The target is ferritin from Desulfuromonadales.

Target sequence: MPLVLKSRSDMSREIQRALKKMIQVELDAMHYYRQATRHMKDKGAINHFNQLAQEEQEHAQSFYEIYVGDDLPSFTEMMRTQPEDSPLVQSIDGDLLARLDERQALQLAIRLEQEVEGLLRRLVLSTGDPAVKAVVEKNADSTLNHLQLIQQDYQRLYGDLSG

Starting minibinder sequence: MTEEEIDKVDELANEGYEKEKEKFEKKAEKKIKKAIKKKGHITDAEVIDIVIDNVVFFLQFKLASIIKKAIKKVEEENEQ

The two are predicted to dock like this:
């Protein structure tokens, strides 16, 4: 095989590992948004959380579709992941959910979306494959939109996150 | 919880987030330095692999705990 293919194979391995992790991160976010609405009051914020849950599933699916490894189950099976199997959802246990109010749910969402966007922007810069770059960038742009929606809800309801 | 207590939780959570994020960024820097020291160089792909591992761990195990600790601290202060 040409040296270029070997070099792309090595970089693709790290990129494929990253895509695999992003599938799980997006599914974790989907589970969070679905469960967090149970303690929210504002109809607009609830509608946004439900929208974001659906879009995180779409993000995860788009990463799954460009993942080339053979070590993942079907996407349908991955969607059946129980909340107790998700490390993010496990860290947000029933005790926290019972005490987490709407303001804290929005704060957690803001921080989650900020971190995910940052990761995706870095991954875009590290990816040489134009098709992979396009998918990752589209998801980064969607994540920025998520952040903006939730920041607007937070600001409308509670004022600025930082003083 | 009162509005005053909720405001205090927010203050503590913001402080905790910034503090833990700084710690995790420093951990990634240390891992990158160790990789350079061991191999004499590092590729962009290796850097992104370290960074993603670090941030994914932060998201999965630390982010929610920061808010949980802030809530617990305010609850404990009210019991005194």
């Amino acid at each position: 095989m040409p040296l270029v293919l070997k070099s792309r194979s090595d970089m693709s391995r790290e990129i494929q590992r990253a895509l695999k992790k992003m599938i799980q991160v997006e599914l974790d976010a989907m589970h969070y948004y679905r469960q967090a609405t149970r303690h929210m009051k504002d109809k607009g914020a609830i509608n946004h959380f439900n929208q974001l849950a659906q879009e995180e599933q779409e993000h995860a699916q788009s990463f799954y579709e460009i993942y080339v490894g053979d070590d993942l189950p079907s996407f349908t099976e991955m969607m059946r992941t129980q909340p107790e199997d998700s490390p993010l959802v496990q860290s947000i246990d029933g005790d926290l959910l019972a005490r987490l109010d709407e303001r804290q749910a929005l704060q957690l969402a803001i921080r989650l979306e900020q971190e995910v966007e940052g990761l995706l922007r870095r991954l875009v810069l590290s990816t040489g494959d134009p098709a992979v770059k396009a998918v990752v960038e589209k998801n980064a742009d969607s994540t920025l939109n998520h952040l903006q929606l939730i920041q607007q809800d937070y600001q409308r309801l509670y004022g600025d996150l930082s003083g | 919880m009162t509005e005053e207590e909720i405001d205090k939780v927010d203050e503590l959570a913001n402080e905790g987030y910034e503090k833990e994020k700084e710690k995790f960024e420093k951990k990634a820097e240390k891992k990158i330095k160790k990789a350079i020291k061991k191999k004499g160089h590092i590729t962009d792909a290796e850097v992104i692999d370290i960074v993603i591992d670090n941030v994914v761990f932060f998201l999965q195990f630390k982010l929610a705990s920061i808010i949980k600790k802030a809530i617990k601290k305010v609850e404990e202060e009210n019991e005194q």

All structures and binding effects here are computed rather than measured, and may be mistaken.

## Round 1: Asp10 and Phe58

The binder takes alanine in place of Asp10 and tyrosine in place of Phe58, and the predicted effect is strongly negative. In the starting design, which remains the reference, Asp10 forms a salt bridge with target Arg103 and hydrogen-bonds to target Gln104 and Tyr154, while binder Phe58 rests against target Glu115. The variant cannot be placed reliably, so its contacts cannot show which swap matters.

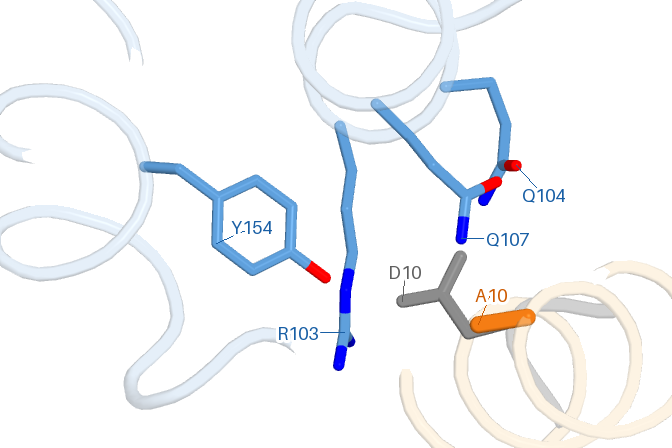
Alanine in place of Asp10, overlaid on the reference pose, with the old side chain gray, the new one orange and target Arg103, Gln104, Gln107 and Tyr154 blue. In every panel, a dashed line is a polar contact in that particular model; the text counts only contacts that most of the models share.

## Round 2: Tyr17 and Glu18

Glutamine in place of binder Tyr17, with proline in place of Glu18, is predicted to be severely damaging. Tyr17 lies against target Arg111 and hydrogen-bonds to target Glu115, whereas binder Glu18 hardly reaches the interface. No dependable pose emerges. Losing the ring may hurt, as may a proline within the first helix.

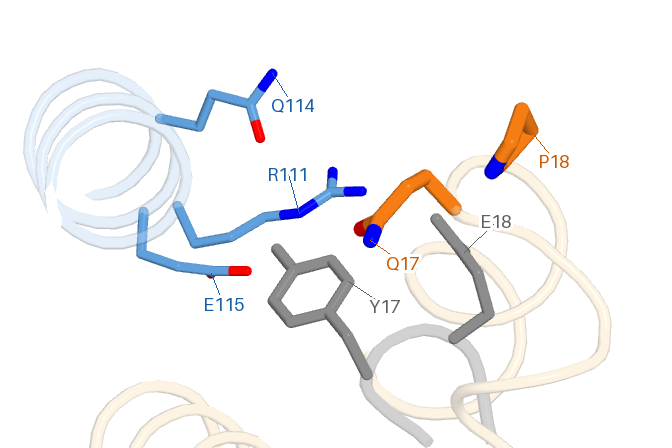
Glutamine and proline in place of Tyr17 and Glu18, overlaid on the reference pose near target Arg111 and Glu115.

## Round 3: Ala13 and Leu63

With isoleucine in place of Ala13 and tyrosine in place of Leu63, the predicted effect on the binder is negative. Position 13 only grazes the target either way. Leu63 nestles against target Leu108, Arg111 and Leu112; tyrosine adds a hydrogen bond to that arginine but loses Leu112. Its hydroxyl may fit poorly in this largely nonpolar patch, though the swaps are not separated.

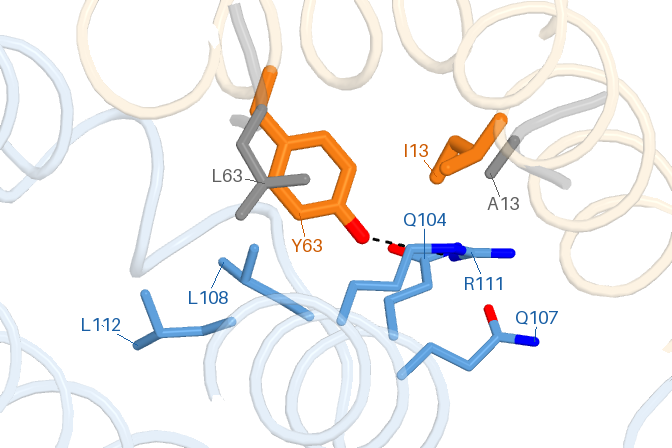
Tyrosine in place of Leu63 and isoleucine in place of Ala13, with target Gln107, Leu108, Arg111 and Leu112.

## Round 4: Ile48 and Val56

Tryptophan in place of binder Ile48, together with phenylalanine in place of Val56, is predicted to be highly damaging. The isoleucine meets target Arg122, Leu123 and Ser126, and the valine meets target Val25. The variant has no trustworthy pose, perhaps because large rings keep the second helix from seating.

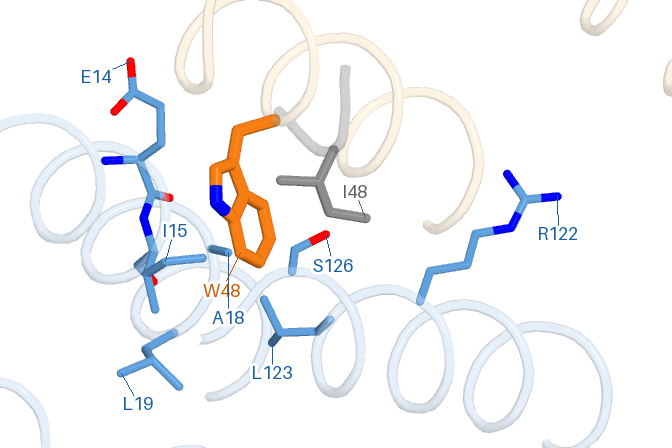
Tryptophan in place of Ile48, overlaid on the reference pose near target Arg122, Leu123 and Ser126.

## Round 5: Val9, Tyr17, Leu63 and Glu75

The binder receives isoleucine in place of Val9, methionine in place of both Tyr17 and Leu63, and proline in place of Glu75. The predicted effect is strongly negative. These swaps remove the ring beside target Arg111 and the charge paired with target Arg99, and alter side chains touching target Gln104 and Leu112. Without a reliable pose, the cause stays open.

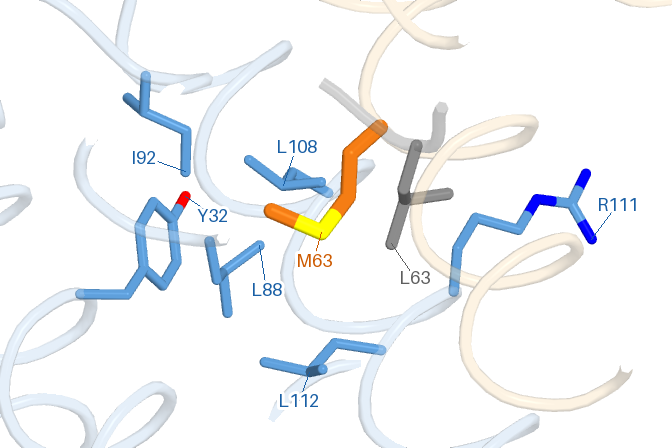
Methionine in place of Leu63, overlaid on the reference pose near target Leu108, Arg111 and Leu112.

## Round 6: Val9 and Ile52

Lysine in place of binder Val9 plus phenylalanine in place of Ile52 is predicted to be very damaging. The valine touches target Gln104, and the isoleucine sits among target Ala18, Lys21 and Leu119. Crowding by the rigid ring is plausible, but the variant's placement is too uncertain to confirm it or to clear the lysine.

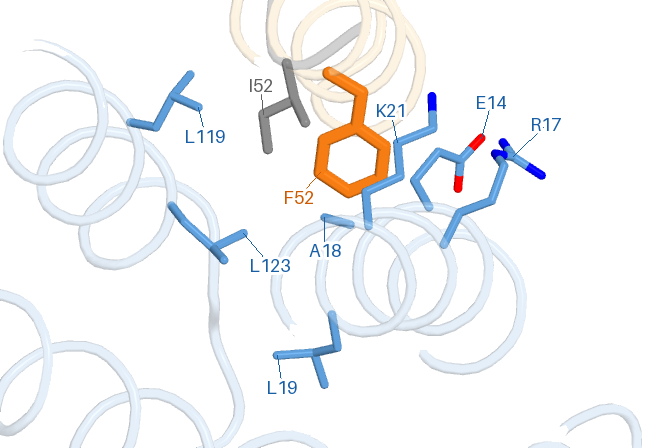
Phenylalanine in place of Ile52, overlaid on the reference pose near target Ala18, Lys21 and Leu119.

## Round 7: Ala13 and Tyr17

Threonine in place of binder Ala13 and leucine in place of Tyr17 have a strongly negative predicted effect. Position 13 still just brushes target Gln107. Leucine keeps contact with target Arg111 but loses the hydrogen bond to target Glu115. It also lacks the flat aromatic face that suits an arginine neighbour, which may be the greater loss.

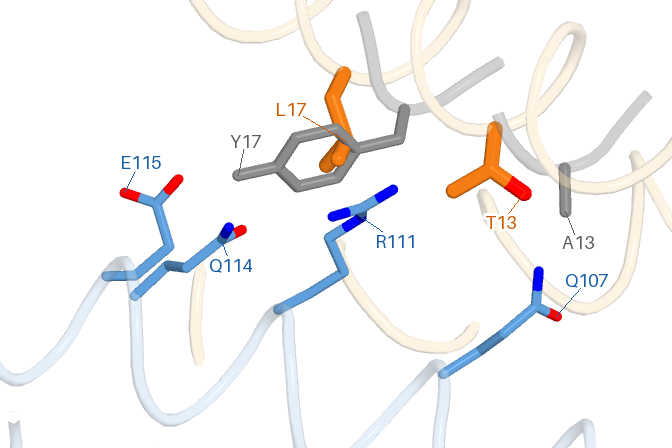
Leucine in place of Tyr17 and threonine in place of Ala13, with target Gln107, Arg111 and Glu115.

## Round 8: Lys8 and Ile48

Arginine in place of binder Lys8, with alanine in place of Ile48, is predicted to be advantageous, and both enter the new reference. Position 8 has no lasting target contact before or after. Alanine gives up the packing against target Arg122, Leu123 and Ser126, but binder Ile52 now reaches that leucine, and binder Asn14 hydrogen-bonds to the backbone of target Ser162. Less bulk at 48 may let the helix settle better, although that swap is not tested alone.

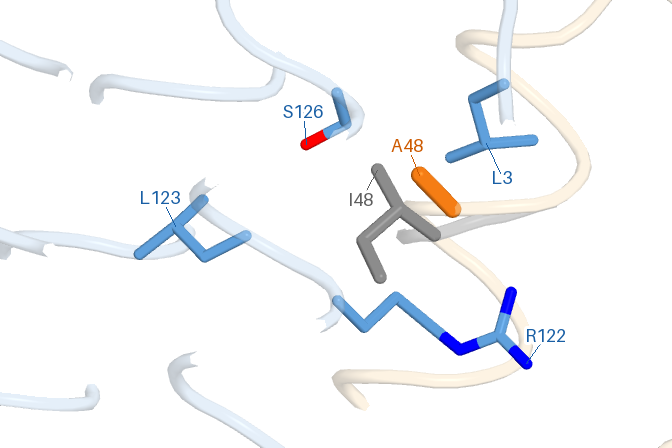
Alanine in place of Ile48, with target Arg122, Leu123 and Ser126.

## Round 9: Ile6, Lys21, Leu63 and Glu75

This round gives the binder valine in place of Ile6, tyrosine in place of Lys21, isoleucine in place of Leu63 and serine in place of Glu75. The combination is predicted to be severely damaging. Salt bridges to target Glu115 and Arg99 disappear, position 6 loses target Asp101 and Gln104, and position 63 retains only target Leu108. The losses are too widespread to pin on one swap.

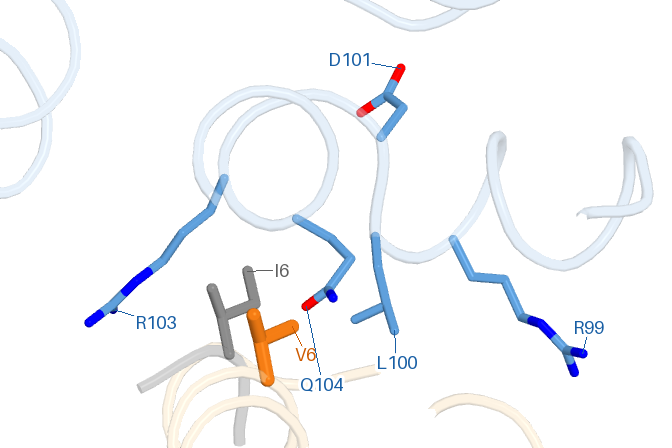
Valine in place of Ile6, with target Asp101, Arg103 and Gln104.

## Round 10: Phe58 and Ile67

For tyrosine in place of binder Phe58 and valine in place of Ile67, the predicted effect is negative. Either ring at 58 rests on target Glu115, but binder Tyr17 loses its hydrogen bond to that glutamate. The shorter valine also gives up close packing against target Gln104 and Leu108. Since Tyr58 featured in round 1 too, its hydroxyl is a reasonable suspect.

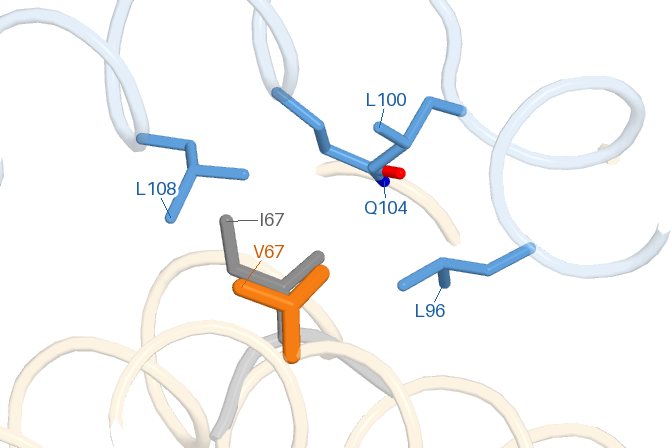
Valine in place of Ile67, with target Leu96, Leu100, Gln104 and Leu108.

## Round 11: Val56 and Phe58

Leucine in place of binder Val56, alongside lysine in place of Phe58, is predicted to be highly damaging. The binder shifts: position 56 moves from target Lys21 and Val25 to Leu119, and binder Val9 leaves target Gln104. The new lysine forms no steady contact, even with target Glu115, suggesting that packing matters more than opposite charge at 58.

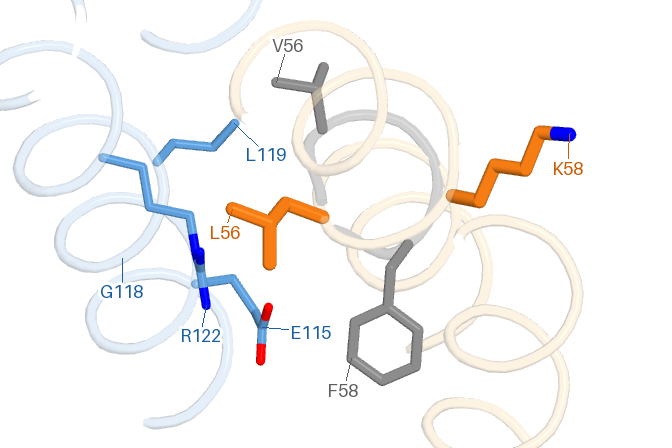
Leucine and lysine in place of Val56 and Phe58, with the old binder overlaid on the new pose near target Glu115 and Leu119.

## Round 12: Ile6, Asp7, Asp10 and Asp49

The binder takes arginine in place of Ile6, lysine in place of Asp7, alanine in place of Asp10 and glutamate in place of Asp49. The predicted effect is positive, and this variant becomes the reference.

Arg6 adds a salt bridge to target Asp101 and a hydrogen bond to the backbone of target Arg99, a good chemical match for a long, positive side chain. Positions 7 and 10 surrender their salt bridges to target Arg103, though the lysine still leans on it. Binder Glu49 keeps the bridge to target Arg17 despite the like charge of target Glu14 nearby. No single swap can be credited, but binder Asp10 is evidently dispensable in this setting.

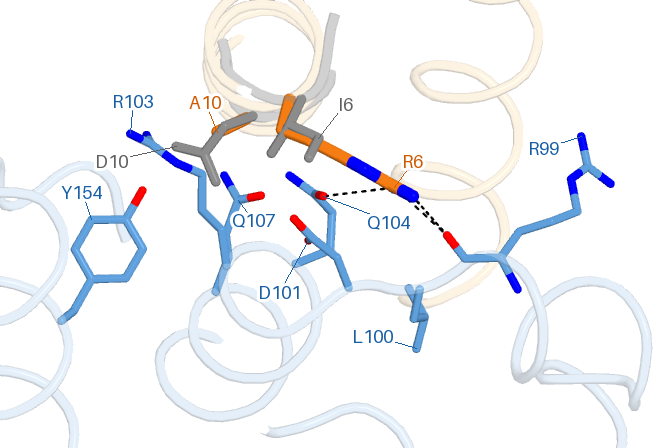
Arginine in place of Ile6 and alanine in place of Asp10, with target Arg99, Asp101, Arg103 and Gln104.

## Round 13: Ala13, Ala45, Leu59 and Leu63

Serine in place of binder Ala13, aspartate in place of Ala45, methionine in place of Leu59 and phenylalanine in place of Leu63 are predicted to be tolerated, leaving the reference unchanged. The aspartate hydrogen-bonds to target Ser12, and the methionine trades target Leu112 for Val25 and Val116. Unlike tyrosine in round 3, phenylalanine keeps target Leu112. The added contacts bring no clear gain.

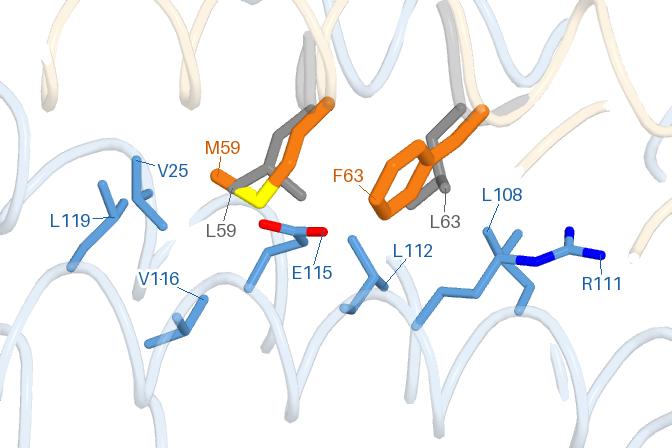
Methionine in place of Leu59 and phenylalanine in place of Leu63, with target Val25, Leu112, Glu115 and Val116.

## Round 14: Arg6 and Leu59

With alanine in place of both binder Arg6 and Leu59, the predicted effect is neutral, and the reference stands. Position 6 loses its salt bridge to target Asp101 but keeps a backbone hydrogen bond to target Gln104. Position 59 draws back from target Leu112 and Glu115, while binder Val55 picks up the latter. Neither long side chain appears essential, which cautions against crediting Arg6 for round 12.

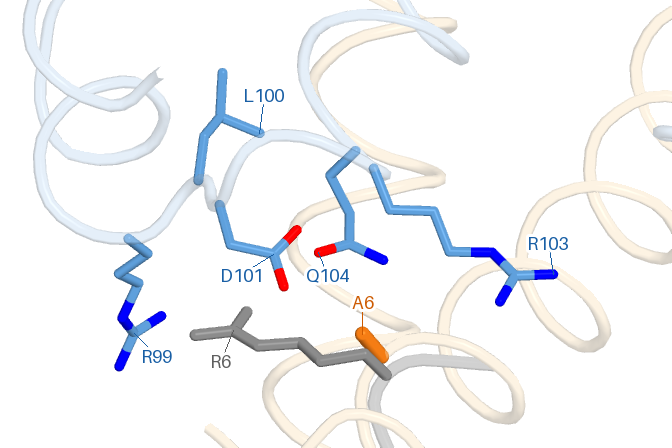
Alanine in place of Arg6, with target Arg99, Asp101 and Gln104.

## Round 15: Tyr17, Lys21, Ala45 and Glu49

The binder receives glutamate in place of Tyr17, asparagine in place of both Lys21 and Glu49, and arginine in place of Ala45. The set is predicted to be severely damaging. It removes the ring beside target Arg111 and the charges paired with target Glu115 and Arg17, and adds bulk near target Glu14. Any of these could contribute, as no credible pose remains.

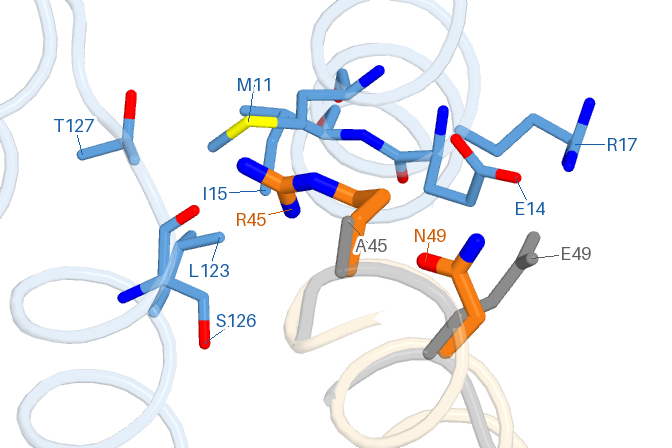
Arginine and asparagine in place of Ala45 and Glu49, overlaid on the reference pose near target Glu14 and Arg17.

## Round 16: Phe24 and Ser65

Valine in place of binder Phe24 and proline in place of Ser65 have a positive predicted effect, and both join the reference. Neither original residue holds a steady target contact, and of the new ones only proline skims target Ser91, so direct contacts do not explain the gain. Elsewhere, binder Asp44 and Lys68 gain packing against target Ser126 and Asp93 respectively, and binder Lys72 forms a salt bridge with target Asp95. A subtle reshaping of the second helix may be responsible.

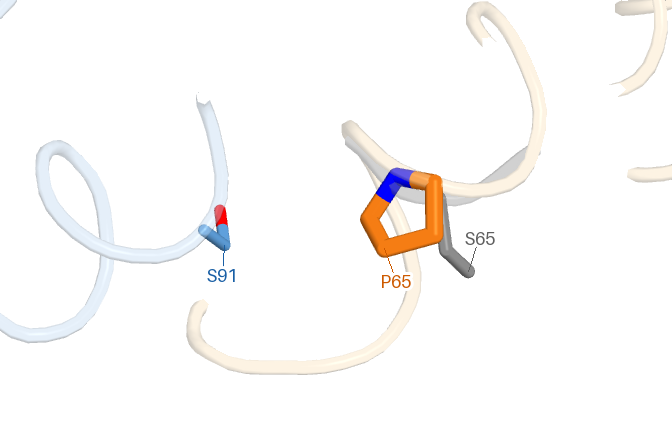
Proline in place of Ser65, beside target Ser91.

## Round 17: Tyr17 and Ile67

Phenylalanine in place of binder Tyr17, with valine in place of Ile67, is predicted to be tolerated, and neither is carried forward. Phenylalanine loses target Glu115 but stays against target Arg111, suggesting that the ring matters more than the hydroxyl. Valine loses target Leu108 without evident cost, which strengthens the suspicion of binder Tyr58 in round 10.

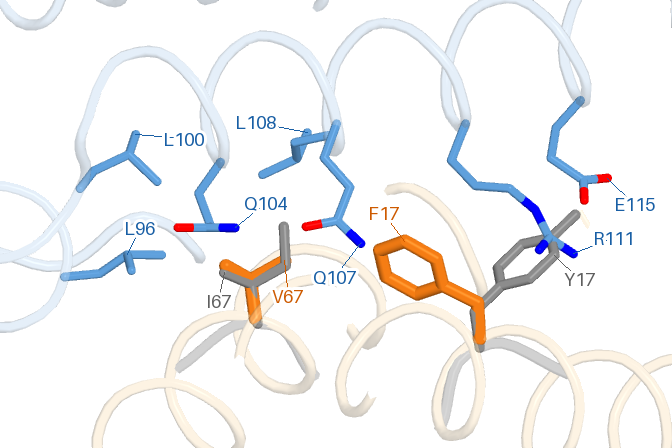
Valine in place of Ile67 and phenylalanine in place of Tyr17, with target Gln104, Leu108, Arg111 and Glu115.

## The resulting design

The best design comes from round 16 and is predicted to be far better than the start, with a confidently modelled interface. It carries Arg6, Lys7, Arg8, Ala10, Val24, Ala48, Glu49 and Pro65.

Final sequence: MTEEERKRVAELANEGYEKEKEKVEKKAEKKIKKAIKKKGHITDAEVAEIVIDNVVFFLQFKLAPIIKKAIKKVEEENEQ

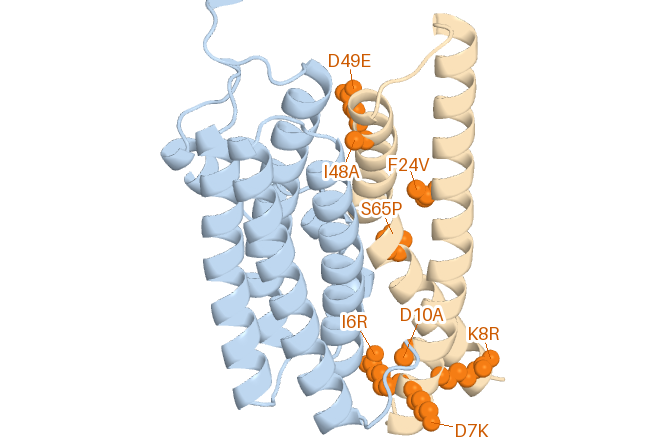
The final complex, with the target pale blue, the binder pale orange and side chains that differ from the start as orange spheres.

## What the target wants

The predictions favor a nonpolar face on the binder's second helix: Ile52 and Val55 against target Leu119, binder Val56 against target Val25, and leucine or phenylalanine at 63 against target Leu108, Arg111 and Leu112. They also favor a small residue at binder position 48, an aromatic ring at 17 beside target Arg111, and phenylalanine at 58 beside target Glu115. Binder positions 6, 59 and 67 can accept smaller side chains.

Around this core, the favored design sets positive side chains at 6, 21, 68 and 72 against target Asp101, Glu115, Asp93 and Asp95, and negative ones at 49, 53 and 75 against target Arg17, Lys21 and Arg99. Salt bridges to target Arg103 appear optional.

Because swaps always come in groups, the warnings are inferences. On the binder, the predictions argue against extra bulk at 48, 52 and 56, a nonaromatic residue at 17, tyrosine or lysine at 58, tyrosine, methionine or isoleucine at 63, and losing the charges at 21 and 75. Proline appears to suit position 65, but is better avoided at 18 and 75.